Engineer: The target is the DNA polymerase III alpha subunit from Oscillospiraceae, possibly just one domain of it: MMLDKLPGTALDFDERGASNAFSVIAPILDATGGLTLSQLATLTGLEGSTIQNWIKRGWVAPTVGKKYGERQVVRIMLINILRGTIKLEDIARLMEYINGEVDDLSDDIMHDTELYNLMCQMLTAMTRDNLHSREEIDEEIEKRLDRSFEGENRKRLRRVLLIMILGYRASYYRRMAENEFAELEYEY

The starting design is a 63-residue minibinder: MSKEEIEELVDEVLYLLAQTNKLNDKLYKPSIDEEEKEKILKEYIETKEKLREKLKEIEEANQ

Modelled complex:
Amino acid sequence: MMLDKLPGTALDFDERGASNAFSVIAPILDATGGLTLSQLATLTGLEGSTIQNWIKRGWVAPTVGKKYGERQVVRIMLINILRGTIKLEDIARLMEYINGEVDDLSDDIMHDTELYNLMCQMLTAMTRDNLHSREEIDEEIEKRLDRSFEGENRKRLRRVLLIMILGYRASYYRRMAENEFAELEYEY
Amino acid sequence: MSKEEIEELVDEVLYLLAQTNKLNDKLYKPSIDEEEKEKILKEYIETKEKLREKLKEIEEANQ
């Protein structure tokens, strides 16, 4: 099944929680007041040095103290989803495209956690309903976007979600192909 | 459930997750033989079931 893991992490995914996928992680963050670097590396399957480099490059907000909170964790999960398919610099541009760097209220189209939950909800629905063409995915996105999003903000959200869903699926199949290749016998 | 008990559950969850990561890496090594693969797969499945149970305990404690 395509959603066998919580996207961006090494955790098994329970499809029942698809509309609130981050709620699997939220109790852990609440209990600890954030994750240490080692704990986050374990959660995501990433090397700690990779996570630290993303912060150094400005792609992830710096921590307060040595604990990684929701803001850092969800951003790292989103990057981890897409980095198998999209160059890291382009992922950073994609996130800026949604959230901007200007201080006015129109810059924040959708917070990362909300975006993550929506993407997971869409992936679950599309997998269940066997939707796989670009057109089917685009239609499902349009169906699920809240009508309060209008104009340019709606266009940006729709585009970003399409890229994220396609990027997730491409990364999933790439990993499957790599696993099948690794099982080949090379003795000849 | 106390903060200490929840922290203990979280530590256990992360420990089990680290174990599943190690077992998964072993399964995809090119030189693994079939007998060892079956043993690791069994341990992997058992570890994942324990992990699922602990995550459920955390969810219930948070309600």
């Amino acid at each position: 099944m395509m959603l066998d893991k919580l996207p961006g992490t090494a955790l098994d995914f329970d499809e029942r929680g698809a509309s609130n996928a981050f709620s699997v992680i939220a109790p852990i963050l609440d209990a600890t007041g954030g994750l240490t670097l080692s704990q986050l590396a374990t959660l995501t399957g990433l090397e700690g040095s990779t996570i630290q480099n993303w912060i150094k490059r400005g792609w992830v907000a710096p921590t307060v103290g040595k604990k990684y909170g929701e803001r850092q964790v969800v951003r790292i999960m989103l990057i981890n989803i897409l980095r198998g398919t999209i160059k890291l610099e382009d992922i950073a541009r994609l996130m800026e495209y949604i959230n901007g760097e200007v201080d006015d209220l129109s810059d924040d189209i959708m917070h990362d956690t909300e975006l993550y939950n929506l993407m997971c909800q869409m992936l679950t629905a599309m997998t269940r309903d066997n939707l796989h063409s670009r057109e089917e995915i685009d239609e499902e996105i349009e169906k699920r976007l809240d009508r309060s999003f209008e104009g340019e903000n709606r266009k940006r959200l729709r585009r970003v979600l399409l890229i994220m869903i396609l990027g997730y699926r491409a990364s999933y199949y790439r990993r499957m192909a790599e696993n099948e290749f690794a099982e080949l016998e090379y003795e000849y | 459930m106390s903060k200490e008990e929840i922290e203990e559950l979280v530590d256990e969850v992360l420990y089990l997750l680290a174990q599943t990561n190690k077992l998964n890496d072993k399964l995809y090594k090119p030189s693994i033989d079939e007998e060892e693969k079956e043993k690791i797969l069994k341990e992997y499945i058992e570890t994942k079931e324990k992990l699922r149970e602990k995550l459920k305990e955390i969810e219930e404690a948070n309600q």

Where does it sit?

Analyst: Its two helices lie across a largely helical site, including target Pro27, Ile28, Ala31, Gln39, Thr42 and Leu43, a loop around Leu11, and the stretch from Asn179 to Tyr186. Every structure and outcome here is predicted, with no binding measured. Each variant is compared with the reference, the best design so far.

Engineer: What about N62R? Binder Asn62, at the end of helix 2, rests on target Pro27.

Analyst: It ranks about the same, so the reference stands. Arginine keeps that contact and adds a salt bridge to target Asp30, perhaps too exposed to water to count for much.

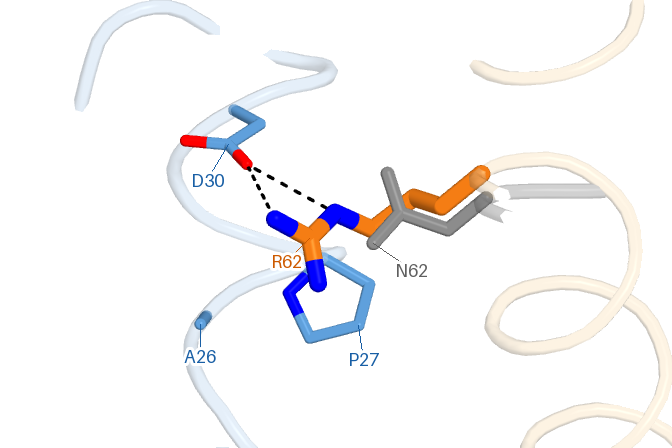
N62R beside target Ala26, Pro27 and Asp30, with the old side chain gray, the new one orange and target residues blue. Here and below, any dashes link polar atoms that lie close in one sampled model; only those that persist from model to model count as bonds in the text.

Engineer: And L14R? Leu14, in binder helix 1, lies against target Gln39.

Analyst: That ranks worse and is dropped. The model cannot place the variant with confidence, so there are no new contacts to read. A charge may be costly this near target Leu35.

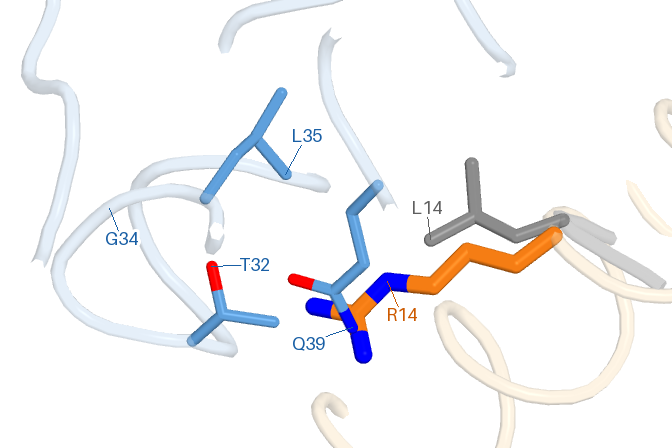
L14R laid onto the earlier design's pose, with target Thr32, Gly34, Leu35 and Gln39.

Engineer: Take I58L+E59Q, in helix 2. Binder Ile58 touches target Pro27, while Glu59 has no lasting contact.

Analyst: The pair ranks better and becomes the reference. Leu58 stays on Pro27, Gln59 grazes target Val24, and binder Lys48 stops packing against target Asp12. Leucine's suitability for helices could help, as could removing a charge near nonpolar surface, but the swaps cannot be separated.

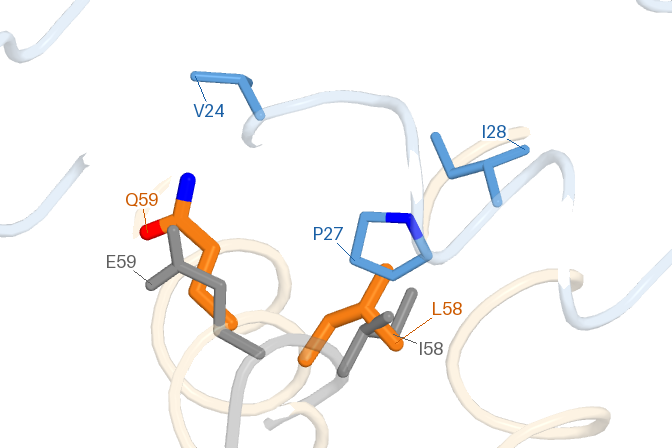
I58L+E59Q with target Val24, Pro27 and Ile28.

Engineer: How about L17A? Binder Leu17 nestles among target Ala10, Leu11, Thr42 and Leu43.

Analyst: It ranks worse, so leucine stays. Alanine reaches only Leu11, and binder Asn21 loses its hydrogen bond to the Thr42 backbone. New contacts earlier in helix 1 apparently cannot compensate for an underfilled hydrophobic pocket.

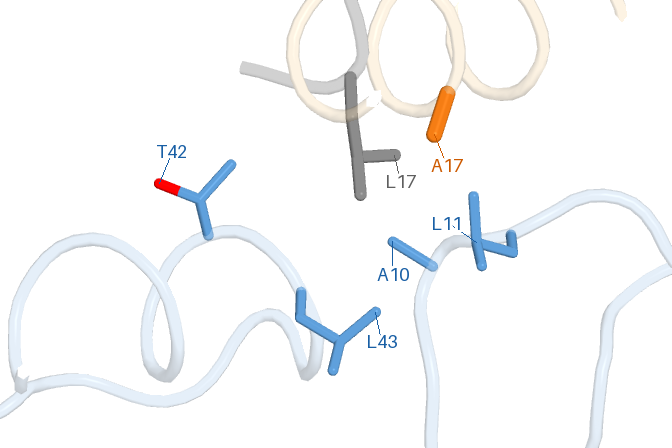
L17A with target Ala10, Leu11, Thr42 and Leu43.

Engineer: What does L17R+Q59H do? It replaces that same leucine and the glutamine grazing target Val24.

Analyst: The ranking is worse, and neither swap is kept. The binder shifts, with Arg17 lying against target Leu11 and Val24 and making a backbone-to-backbone hydrogen bond with Asp12. His59 finds no steady partner, and the Asn21 hydrogen bond goes. Arginine plausibly suits the pocket poorly, though histidine may contribute.

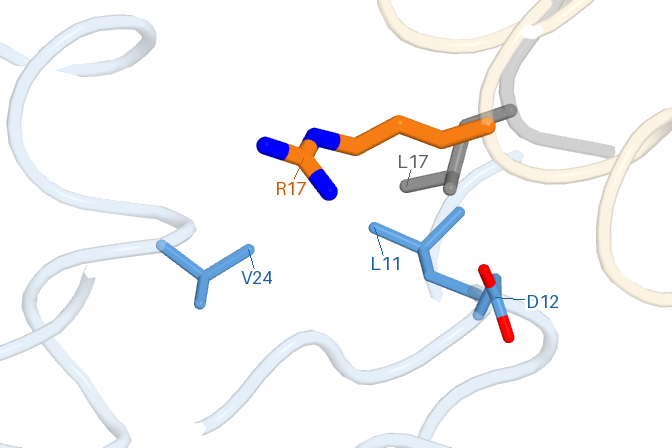
L17R with target Leu11, Asp12 and Val24, the old binder laid onto the new pose.

Engineer: Consider E34K. Glu34 opens binder helix 2 and has no consistent target contact.

Analyst: This one ranks better and is the new reference. Lys34 lies against target Tyr186. Its long hydrocarbon stem can cover an aromatic ring, and the charge reversal may suit a neighbourhood containing target Glu183 and Glu185.

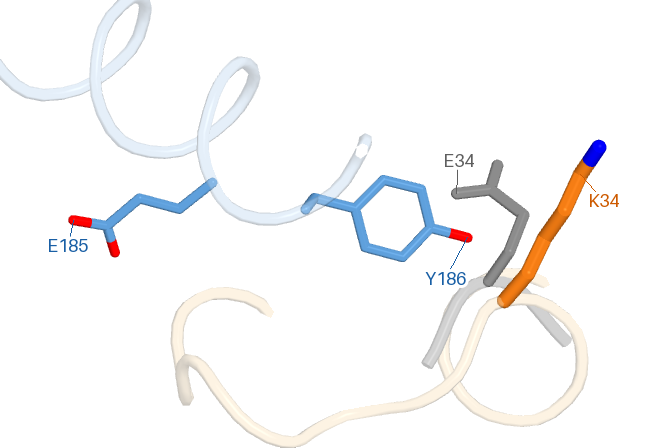
E34K with target Glu185 and Tyr186.

Engineer: And A18M+K34M? Binder Ala18 only brushes target Thr42, and Lys34 has that Tyr186 contact.

Analyst: It ranks far worse and is discarded. Met18 still just brushes Thr42, and Met34 still covers Tyr186. Binder Ile32 gains contact with that tyrosine, while Val10 leaves target Ala31. These small changes don't explain so large a fall.

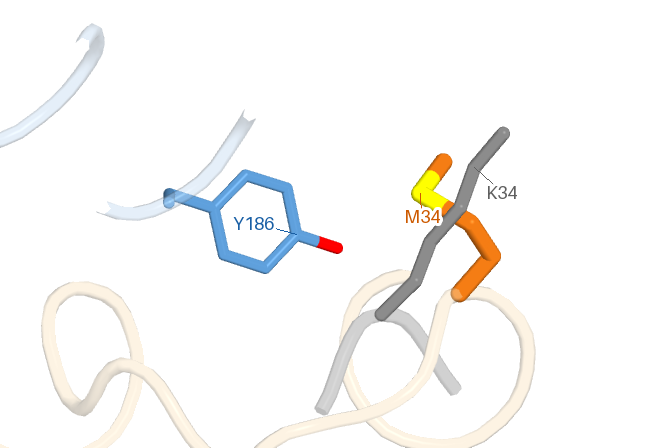
K34M with target Tyr186.

Engineer: What happens with L17N+Y28F? Binder Leu17 fills its pocket, and Tyr28, ending helix 1, currently leans on target Ala182.

Analyst: The variant ranks far worse, with no reliable placement, and the reference holds. Burying a polar amide among nonpolar groups is a likely cost, consistent with the earlier swaps at 17. Losing the tyrosine hydroxyl could also matter.

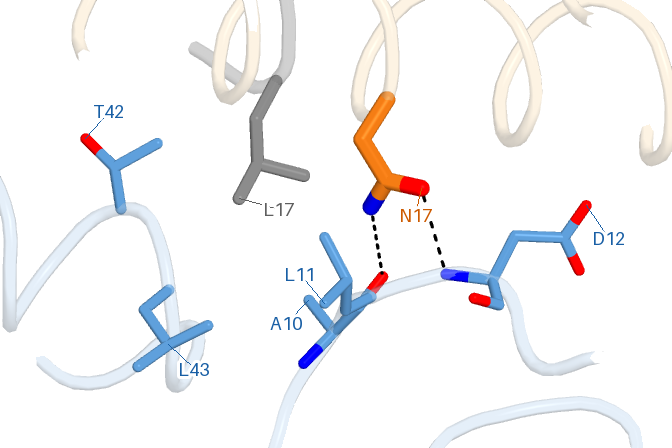
L17N with target Ala10, Leu11, Asp12, Thr42 and Leu43.

Engineer: How does D33W+K34L fare? Asp33, in the binder's loop, has no stable contact, and Lys34 sits on target Tyr186.

Analyst: There is no real change in rank, so it isn't adopted. Neither new residue holds onto the target. Lysine at 34 thus looks dispensable in this combination, which cautions against blaming its loss alone for the methionine pair's fall.

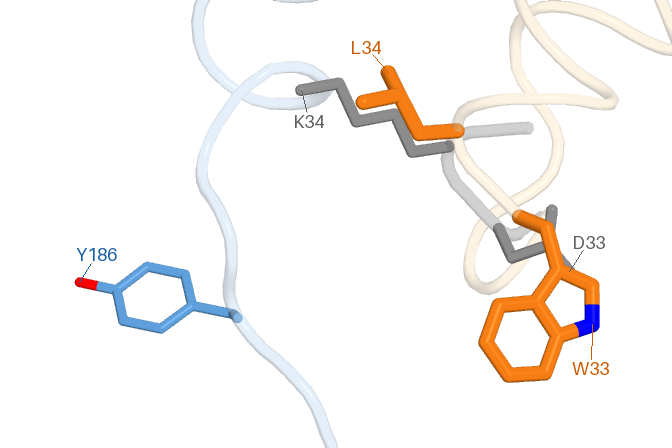
D33W+K34L with target Tyr186.

Engineer: What of L14F+A18Y? Binder Leu14 now touches target Ile28 and Gln39, and Ala18 skims Thr42.

Analyst: Together they rank better, and both enter the reference. Phe14 spans target Ile28, Leu35, Gln39 and Thr42, while Tyr18 still only skims Thr42. Binder Val10 moves from target Ile28 and Ala31 to Thr32, Ile6 meets Ala31, and Ile32 meets Tyr186. The phenyl ring's broader coverage is a plausible cause, but neither swap is tested alone.

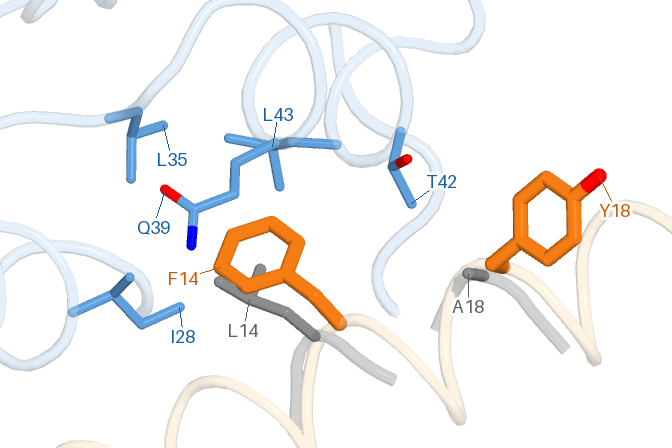
L14F+A18Y with target Ile28, Leu35, Gln39, Thr42 and Leu43.

Engineer: And K3Q? Lys3, near the binder's N terminus, makes no persistent contact.

Analyst: The rank holds level, and lysine remains. Gln3 only glances off target Ala31, probably too peripheral a touch to matter.

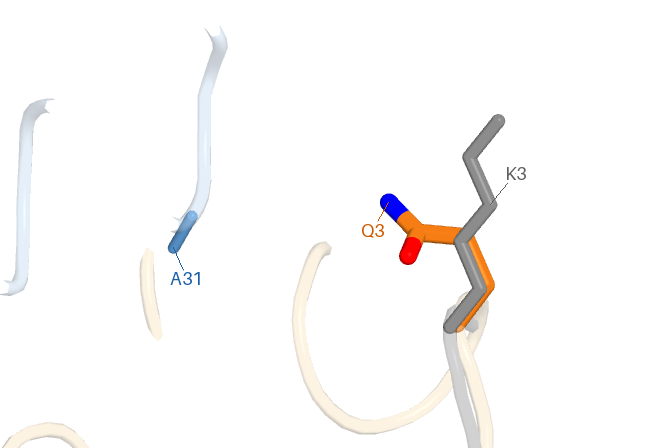
K3Q with target Ala31.

Engineer: Take L17V+I32T. Binder Leu17 occupies its pocket, and Ile32, in the loop, covers target Tyr186.

Analyst: That ranks worse and is set aside. Val17 keeps target Leu11 and Thr42 but misses Ala10 and Leu43. Thr32 hardly reaches Tyr186, although binder Ser31 now packs there and hydrogen-bonds through backbone. Both swaps remove nonpolar bulk, so either could be responsible.

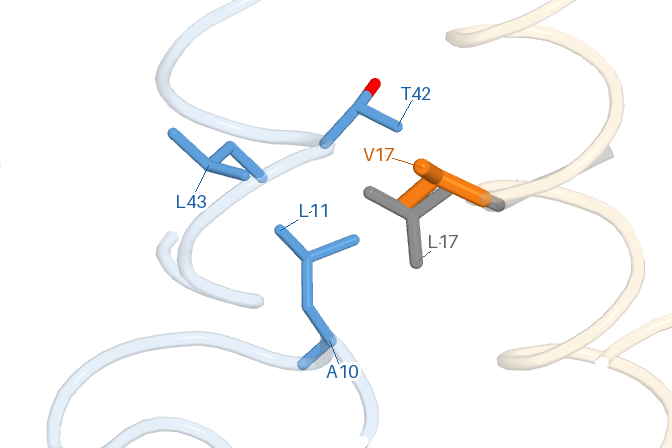
L17V with target Ala10, Leu11, Thr42 and Leu43.

Engineer: What about L55K? Leu55, in binder helix 2, presses on target Ile28.

Analyst: Lysine ranks worse, so leucine is retained. Lys55 contacts target Leu11 instead, and binder Leu58 loses Pro27. The charge probably disrupts the hydrophobic packing along this helix.

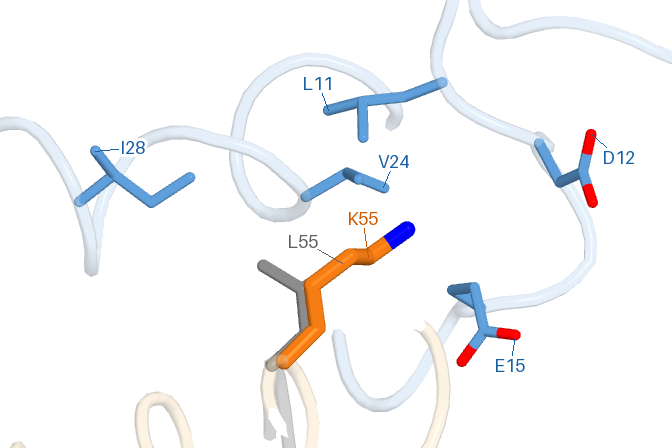
L55K with target Leu11, Asp12, Glu15, Val24 and Ile28.

Engineer: And Y28K+D33E? Binder Tyr28 now rests on target Asn179, and Asp33 lightly touches Tyr186.

Analyst: It ranks about even, leaving the reference unchanged. Lys28 grazes target Asn179 and Ala182, and Glu33 has no lasting contact. The ring at 28 seems not to be essential here.

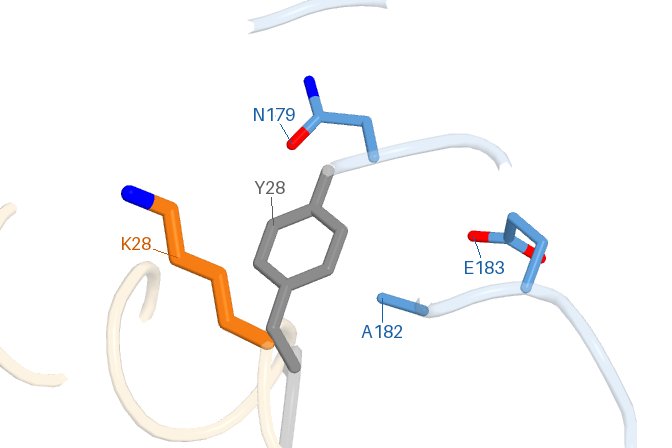
Y28K with target Asn179, Ala182 and Glu183.

Engineer: How about D33N+L51A? Binder Asp33 has its faint Tyr186 contact, and Leu51, in helix 2, just reaches target Leu11.

Analyst: The pair ranks worse and isn't kept. Asn33 still brushes Tyr186, while Ala51 loses the target. Such faint contacts explain little. Leu51 may help brace the binder's own helices, but its effect isn't isolated.

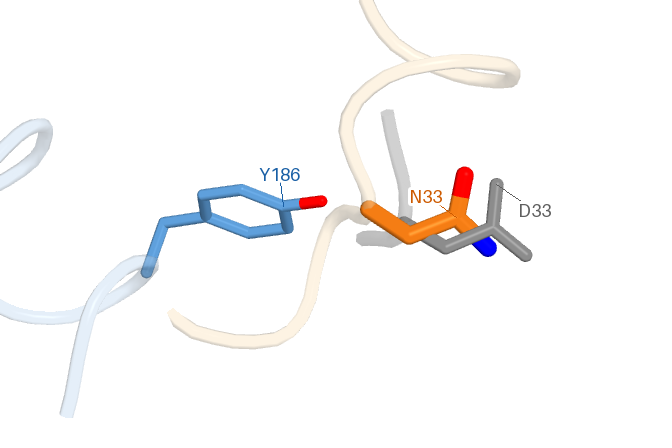
D33N with target Tyr186.

Engineer: Which design comes out best overall?

Analyst: The one carrying L14F+A18Y+E34K+I58L+E59Q, which ranks far better than the start and has a confidently predicted interface: MSKEEIEELVDEVFYLLYQTNKLNDKLYKPSIDKEEKEKILKEYIETKEKLREKLKELQEANQ

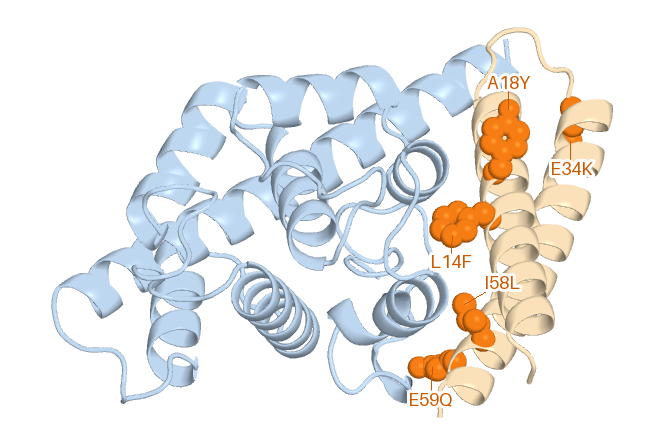
The final complex, with the target pale blue, the binder pale orange and side chains that differ from the start as orange spheres.

Engineer: So what does this target want from a binder?

Analyst: The predictions favor a hydrophobic centre. Binder position 17 does best as leucine, among target Ala10, Leu11, Thr42 and Leu43, with binder Asn21 hydrogen-bonding to the Thr42 backbone. Phenylalanine at 14, tested only alongside Tyr18, covers the neighbouring surface. Binder Leu55 and Leu58 supply nonpolar cover for target Ile28, with Leu58, Gln59 and Asn62 on Pro27. Binder Ile6 and Val10 extend the packing to target Ala31 and Thr32.

Toward the edges, the favored design sets binder Ile32 and Lys34 against target Tyr186, while binder Lys37 and Lys48 form salt bridges with target Glu183 and Asp12, respectively. Binder positions 3, 28, 33 and 62 each accept some change without gain.

The predictions argue against positive charge at 14 or 55, and against small, polar or charged residues at 17. They also disfavor the methionine pair at 18 and 34 and, less certainly, trimming Ile32 or Leu51.